Side-chain swaps in a minibinder against CheD

The target is the probable chemoreceptor glutamine deamidase CheD from Notoacmeibacter: MTQMGLHKKIVGQGEYAVTKDLDMTLSAVLGSCVACCAFDPVRGLGGMNHILLPGKTGASVAEQRGYGAWLMEMMLNEMFKQGASHADIRLKLFGGARMFTSNCQPGEENIAFVRDFVRAERYQVVAEDLGGQKARRVNFQAVTGRAWVKAIDDTIIEQPVKPLPKPAATGDVDFF

The starting binder is: DEDDELDEEEMKQLFLEVLFELKQIEDAEEAIKVAKQFFEFQDKYGGSHEEMKKTIVAFVLEKFFGR

A model of the two together, with the target as the first chain:
């Protein structure tokens, strides 16, 4: 039986948490937002953030990417203060769905930012479940790196009229 | 199913995404459609969230209809 930690902390948009508490589970519900779940298995700590870039009416492209970098750096710098090492940090990335039938697509922008950041800064990504059309609940036991991702609701967005040759498989997935 | 149900704090996370998206939408019909999609989601996966629905309705009415 998989056991979540005895304490659950919800990580809200623009927030982060870092913990060494083996009994802590960090949680987020994600539509278009992306959660970066980071852990250092050598030092026994990890963190989660919850990324939503500002929209076009609120920021230029440069300001959006600066804000995204700041969100990532706040969590990662706190992990470094607590003894984590860049070389040992592993990332799991979740979210970025298109839940609603509108012309804005913040999920794709959030995904693109996070992928660019982790590539440029040379972090190791060990799991992803990004995109699709369904909200996700993520529970992350930060000290062990274990994550549970569950898709929520399959009816929020119009299905494409003719899906093309390679539908991404998203759904209930257990990541270890 | 009850295992899929979101508590108030979890539903708030999606509610804030809806408000964010409504601020970006320029077309009233599109905004109403997004609001309705979210209300259906709330009805299926959350308990009573009348304040969130009132906030969304008020935002749409003010932005697009001057009410």
């Amino acid at each position: 039986m998989t056991q979540m930690g005895l304490h659950k902390k919800i990580v809200g948009q623009g927030e982060y948490a870092v913990t060494k508490d083996l009994d802590m589970t960090l949680s987020a519900v994600l539509g278009s937002c992306v959660a970066c779940c980071a852990f250092d298995p050598v030092r026994g700590l990890g963190g989660m953030n919850h990324i939503l870039l500002p929209g076009k009416t609120g920021a230029s492209v440069a300001e959006q990417r600066g804000y995204g970098a700041w969100l990532m750096e706040m969590m990662l710098n706190e992990m470094f203060k607590q003894g984590a090492s860049h070389a040992d940090i592993r990332l799991k990335l979740f979210g970025g769905a298109r839940m609603f039938t509108s012309n804005c697509q913040p999920g794709e922008e959030n995904i693109a930012f996070v992928r660019d950041f982790v590539r440029a800064e040379r972090y190791q990504v060990v799991a992803e479940d990004l995109g699709g059309q369904k909200a996700r609940r993520v529970n992350f036991q930060a000290v062990t790196g274990r994550a549970w991702v569950k898709a929520i609701d399959d009816t929020i967005i119009e299905q494409p009229v003719k899906p093309l040759p390679k539908p991404a498989a998203t759904g209930d997935v257990d990541f270890f | 199913d009850e295992d899929d149900e979101l508590d108030e704090e979890e539903m708030k996370q999606l509610f804030l995404e809806v408000l964010f998206e409504l601020k970006q939408i320029e077309d009233a019909e599109e905004a109403i459609k997004v609001a309705k999609q979210f209300f259906e989601f709330q009805d299926k996966y959350g308990g009573s969230h009348e304040e969130m629905k009132k906030t969304i309705v008020a935002f749409v009415l003010e932005k697009f209809f001057g009410r």

Every structure and binding effect described here is a computed prediction, not a measurement.

1. Note on E10N + Q24V + K44Q: predicted binding goes down sharply, so the starting design stays our parent sequence, the best so far. The variant cannot be placed reliably on the target. The swaps remove Glu10's salt bridges to target Lys8 and Arg137, Lys44's bridge to target Asp153, and the Gln24 amide, a likely hydrogen-bond partner of target Thr57. Any of these could matter.

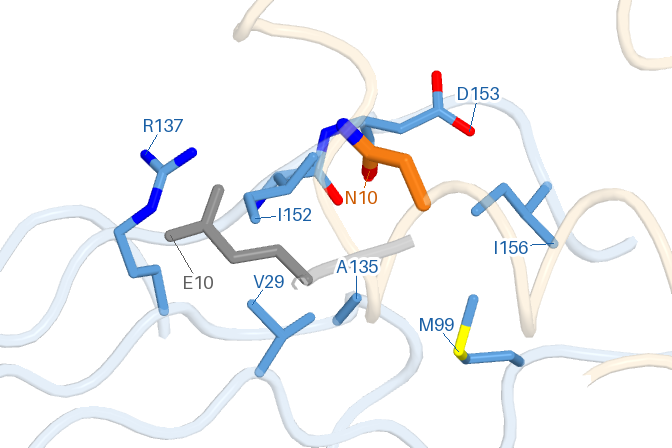
E10N, overlaid on the parent's pose near target Val29 and Arg137, with the old side chain gray, the new one orange and target residues blue. Throughout, dashed lines are the polar contacts of just the one model drawn; the text follows the consensus of the predictions, so the two can differ.

2. Binding to the target, given E17K + F38Y, is predicted to drop steeply, and no trustworthy pose emerges. In the parent, Glu17 on helix 1 hydrogen-bonds to the backbone of target Gly31, Ser32 and Cys33. Backbone NH groups suit a carboxylate, so lysine is a plausible culprit, although the swap at Phe38 may also disturb packing against target Phe100.

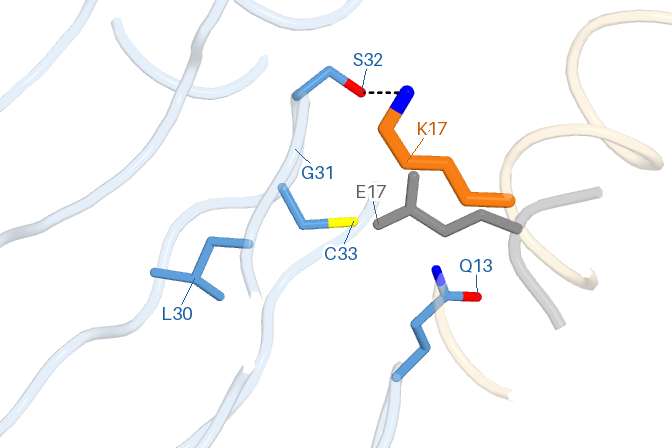
E17K beside target Gly31, Ser32 and Cys33.

3. For the V18L + Q37E variant, the modelled interface binds worse. Leu18 still rests against target Phe100, and Glu37, on helix 2, keeps glutamine's hydrogen bonds to target Thr101. The contacts do not explain the decline.

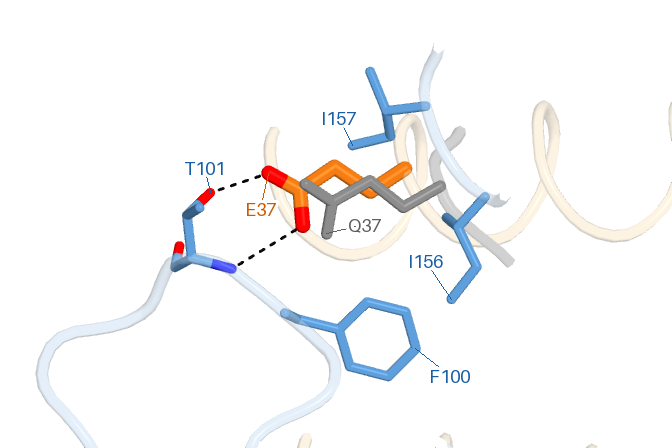
Q37E with target Phe100 and Thr101.

4. The E10Y + L16Y mutant is expected to bind far less avidly than the parent sequence, and its placement is uncertain. Leu16 only grazed target Gln13, whereas Glu10 paired with two positive target side chains. Tyrosine cannot form those salt bridges, which makes it the likelier cause.

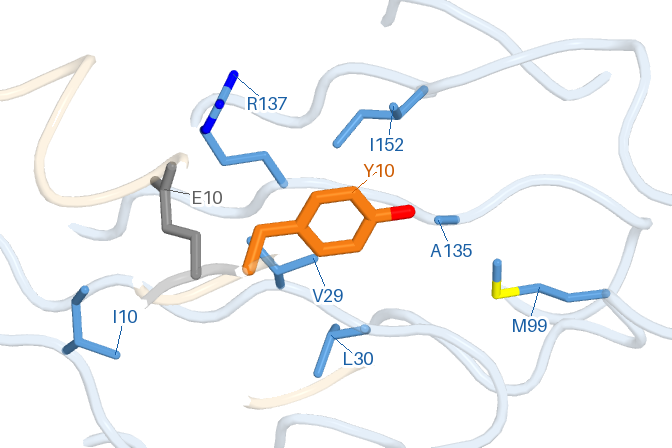
E10Y, overlaid on the parent's pose near target Ile10, Val29 and Arg137.

5. Note on E17D + F41V: computed binding goes down. Asp17 keeps the charge but is one carbon shorter, and of three backbone partners it holds only target Ser32. Val41 gives up phenylalanine's contacts with target Met99, Ile152 and Ile156, touching Thr155 instead. Both swaps seem to cost reach.

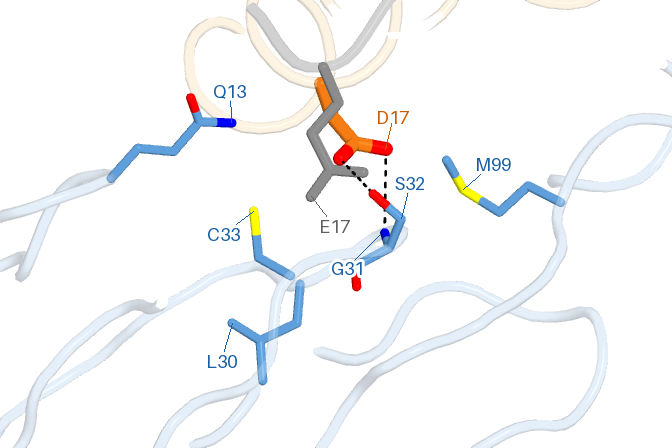
E17D next to target Gly31, Ser32 and Cys33.

6. Predicted binding, given Q13Y + K33H, drops. The binder's Gln13 hydrogen-bonded to the backbone of target Val11 and Val29; tyrosine merely lies against Ile10, Gly12 and Val29. His33 picks up target Leu164, while binder Phe20 loses target Pro106. Trading directional bonds for ring packing may be the cost.

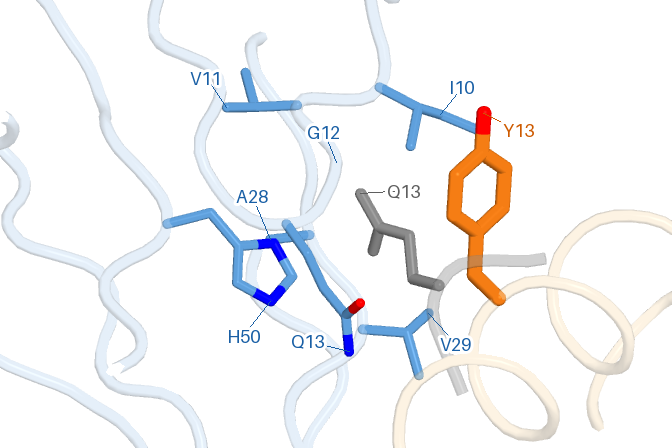
Q13Y among target Ile10, Val11, Gly12 and Val29.

7. For the E5F + V18I + E21D variant, the interface is predicted to bind worse. Phe5, in the binder's opening loop, loses the backbone hydrogen bond to target Arg137, while Ile18 keeps target Phe100. The shorter Asp21 leaves target Ser102 and Cys104 and bonds to Ser32. Either the loop's loss or this shortened reach could be responsible.

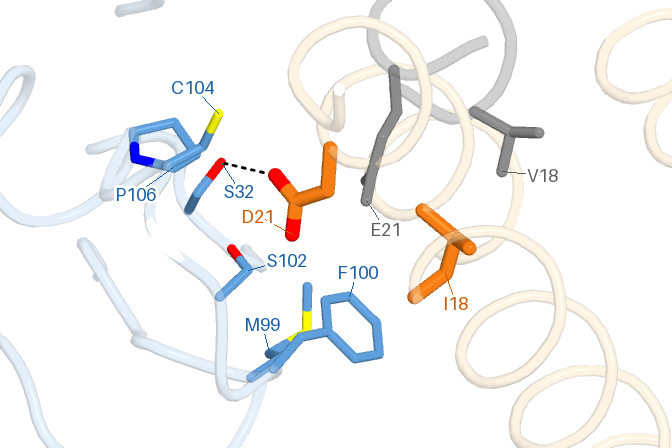
E21D and V18I around target Ser32, Phe100, Ser102 and Cys104.

8. The E9H + E10R + E17K mutant should, by prediction, bind far less avidly than the parent sequence. No dependable pose is found. Glu9 leaned on target Ile10, but the charge reversals are more suspect: Arg10 would face target Lys8 and Arg137, and Lys17 cannot accept hydrogen bonds as glutamate does.

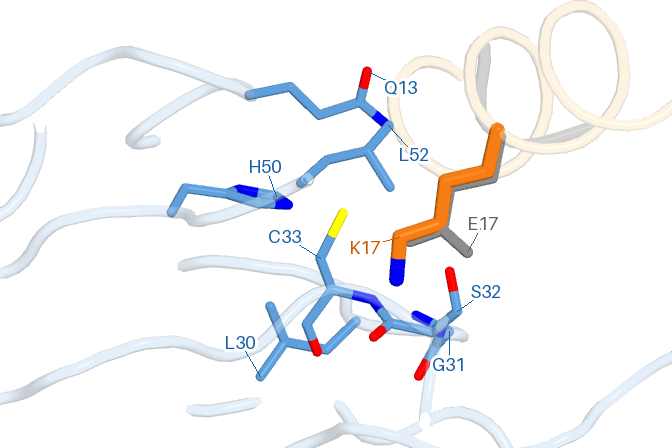
E17K, overlaid on the parent's pose by target Gly31, Ser32 and Cys33.

9. Note on E5K + E21Q + V34S: predicted binding stays about put, and we keep the parent. Lys5 preserves the backbone bond to target Arg137. Gln21 lets go of target Phe100, but holds Ser102 and adds a bond to the Cys104 backbone. Ser34 scarcely reaches target Phe100, which valine packed against. Position 21 apparently needs no charge.

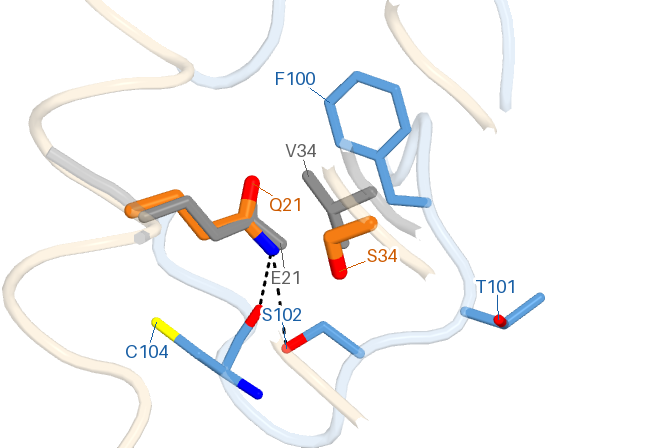
E21Q and V34S near target Phe100, Ser102 and Cys104.

10. Modelled binding, given E21G + V34Y + F41I, drops. Gly21 leaves almost no contact and, as a glycine, may loosen helix 1; nearby, binder Glu17 loses two backbone bonds. Tyr34 adds contact with target Met99, but Ile41, like valine earlier, reaches only target Thr155. Branched side chains seem poor substitutes for that ring.

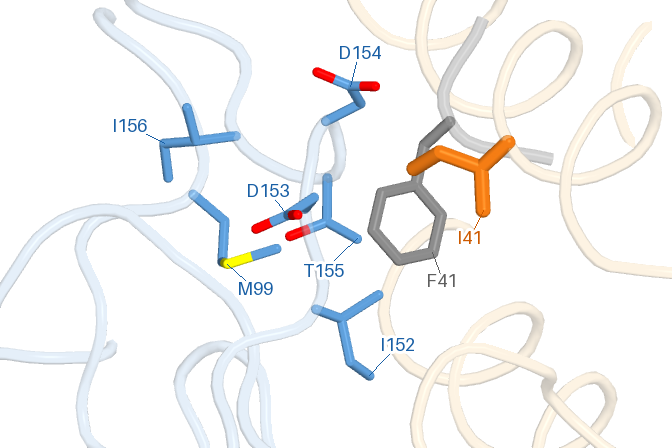
F41I with target Met99, Ile152 and Thr155.

11. For the F20H + K44R variant, the interface is predicted to bind better, and this becomes the parent sequence. His20, on helix 1, keeps phenylalanine's packing on target Leu52 and Pro54, gives up Gly55 and Pro106, and hydrogen-bonds to the Leu53 backbone. Arg44 loses the salt bridge to target Asp153 and just brushes Asp154. A ring that both packs and bonds is the likelier source of the gain, though neither swap is tested alone.

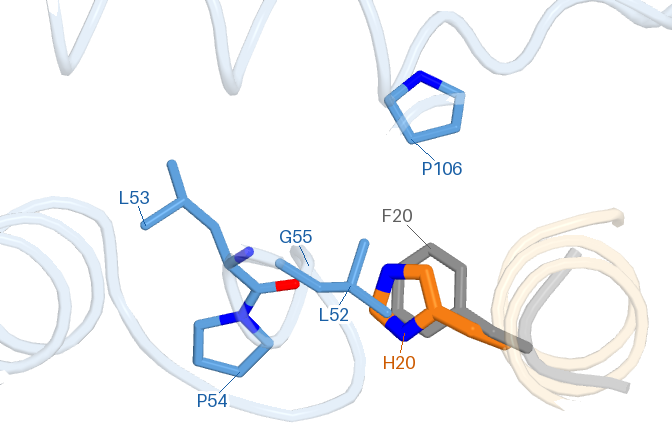
F20H alongside target Leu52, Leu53 and Pro54.

12. The E5L + E21L + Y45Q mutant is expected to bind more avidly than the parent sequence, and takes its place. Leu5 retains the backbone bond to target Arg137. Leu21 gives up the hydrogen bond to target Ser102 but still packs on Phe100, Cys104 and Pro106, largely nonpolar neighbors that may prefer leucine to a partly buried charge. Gln45 nearly abandons tyrosine's contacts with target Ile152 to Asp154. The credit belongs to the three swaps together.

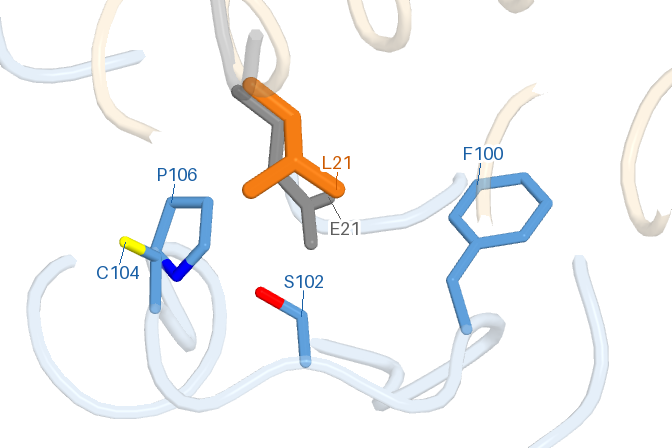
E21L among target Phe100, Ser102, Cys104 and Pro106.

13. Note on D1L + V34Y + Q37T: predicted binding goes far down from the new parent. Position 1 makes no lasting contact either way. Tyr34 gains a hydrogen bond to target Ser102, but the shorter Thr37 loses glutamine's bonds to target Thr101, and binder Leu21 comes off target Phe100. Crowding by tyrosine, the lost bonds, or both may be responsible.

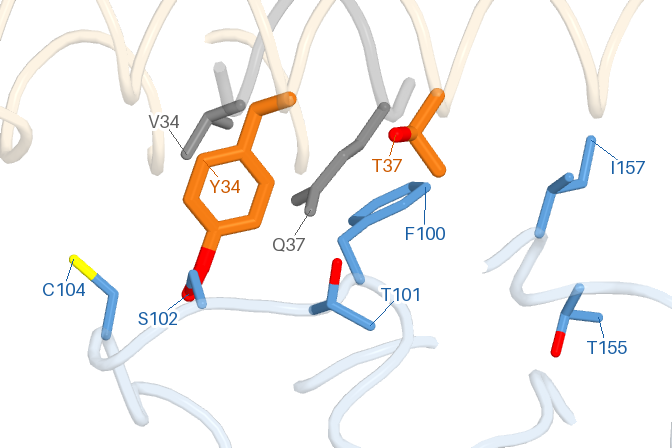
V34Y and Q37T beside target Phe100, Thr101 and Ser102.

14. Computed binding, given L5Y + L14Y + F41Y, drops steeply. Tyr5 keeps the backbone bond to target Arg137. Tyr14 holds target Met99 and Ala135 but loses Val29, while Tyr41 loses Met99 and only skims Ile152 and Asp153. These nonpolar spots may lack room for a larger side chain bearing a hydroxyl.

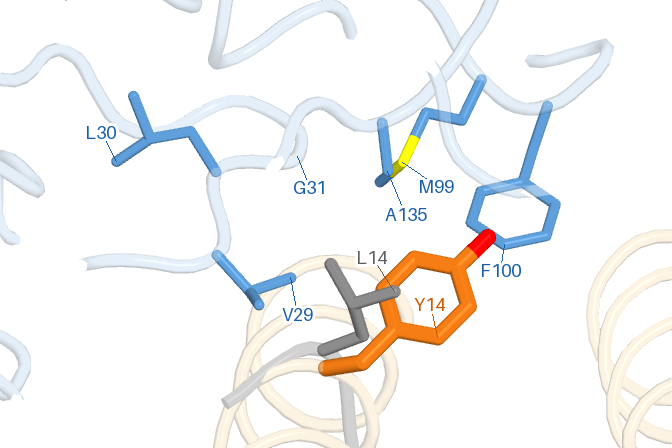
L14Y with target Val29, Met99 and Ala135.

15. For the Q37E + R44K variant, the modelled interface binds about the same, so the parent stands. Glu37 again preserves the bonds to target Thr101. Lys44 adds a bond to the backbone of target Asp154, while binder Glu10 loses its bridge to target Lys8. This hints that V18L caused the decline in variant 3, though the backgrounds differ.

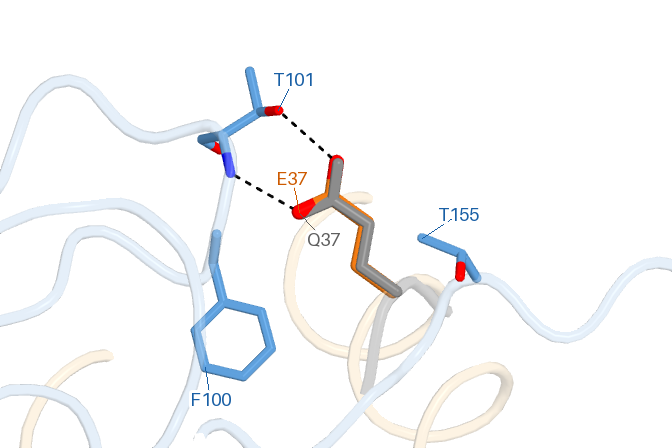
Q37E near target Phe100, Thr101 and Thr155.

The best design is variant 12, carrying E5L + F20H + E21L + K44R + Y45Q, and it is predicted to bind far better than the start: DEDDLLDEEEMKQLFLEVLHLLKQIEDAEEAIKVAKQFFEFQDRQGGSHEEMKKTIVAFVLEKFFGR

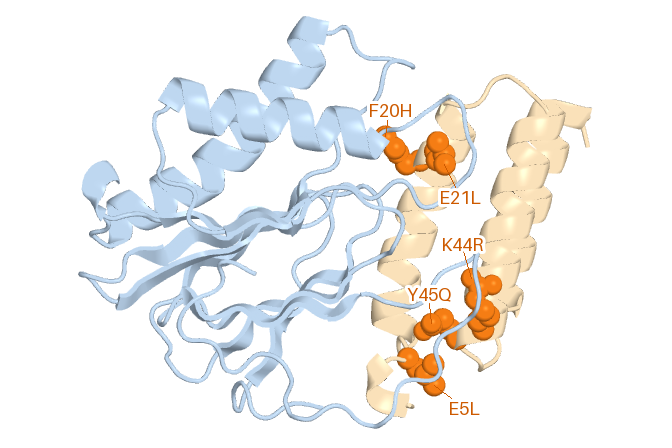
The final complex, with the target pale blue, the binder pale orange and side chains that differ from the start as orange spheres.

So what does CheD want? On helix 1, the predictions favor Glu10 facing target Lys8 and Arg137, and Glu17 reaching the target backbone from Gly31 to Cys33. Every variant that changes either fares worse, though always alongside other swaps. They also favor glutamine at 13 and 24, a ring that can hydrogen-bond at 20, and leucine at 14 and 21.

Around target Phe100, the predictions favor keeping the binder's Val18, Val34 and Phe38, with glutamine or glutamate at 37 to reach target Thr101. Phe41 suits the patch at target Met99 and Ile152. Position 5 bonds through its backbone and accepts varied side chains, and the salt bridge at 44 appears dispensable.

The swaps to avoid, on these predictions, are positive charge at 10 or 17, shorter side chains at 17, 21, 37 or 41, and tyrosine at 10, 13, 14, 34 or 41.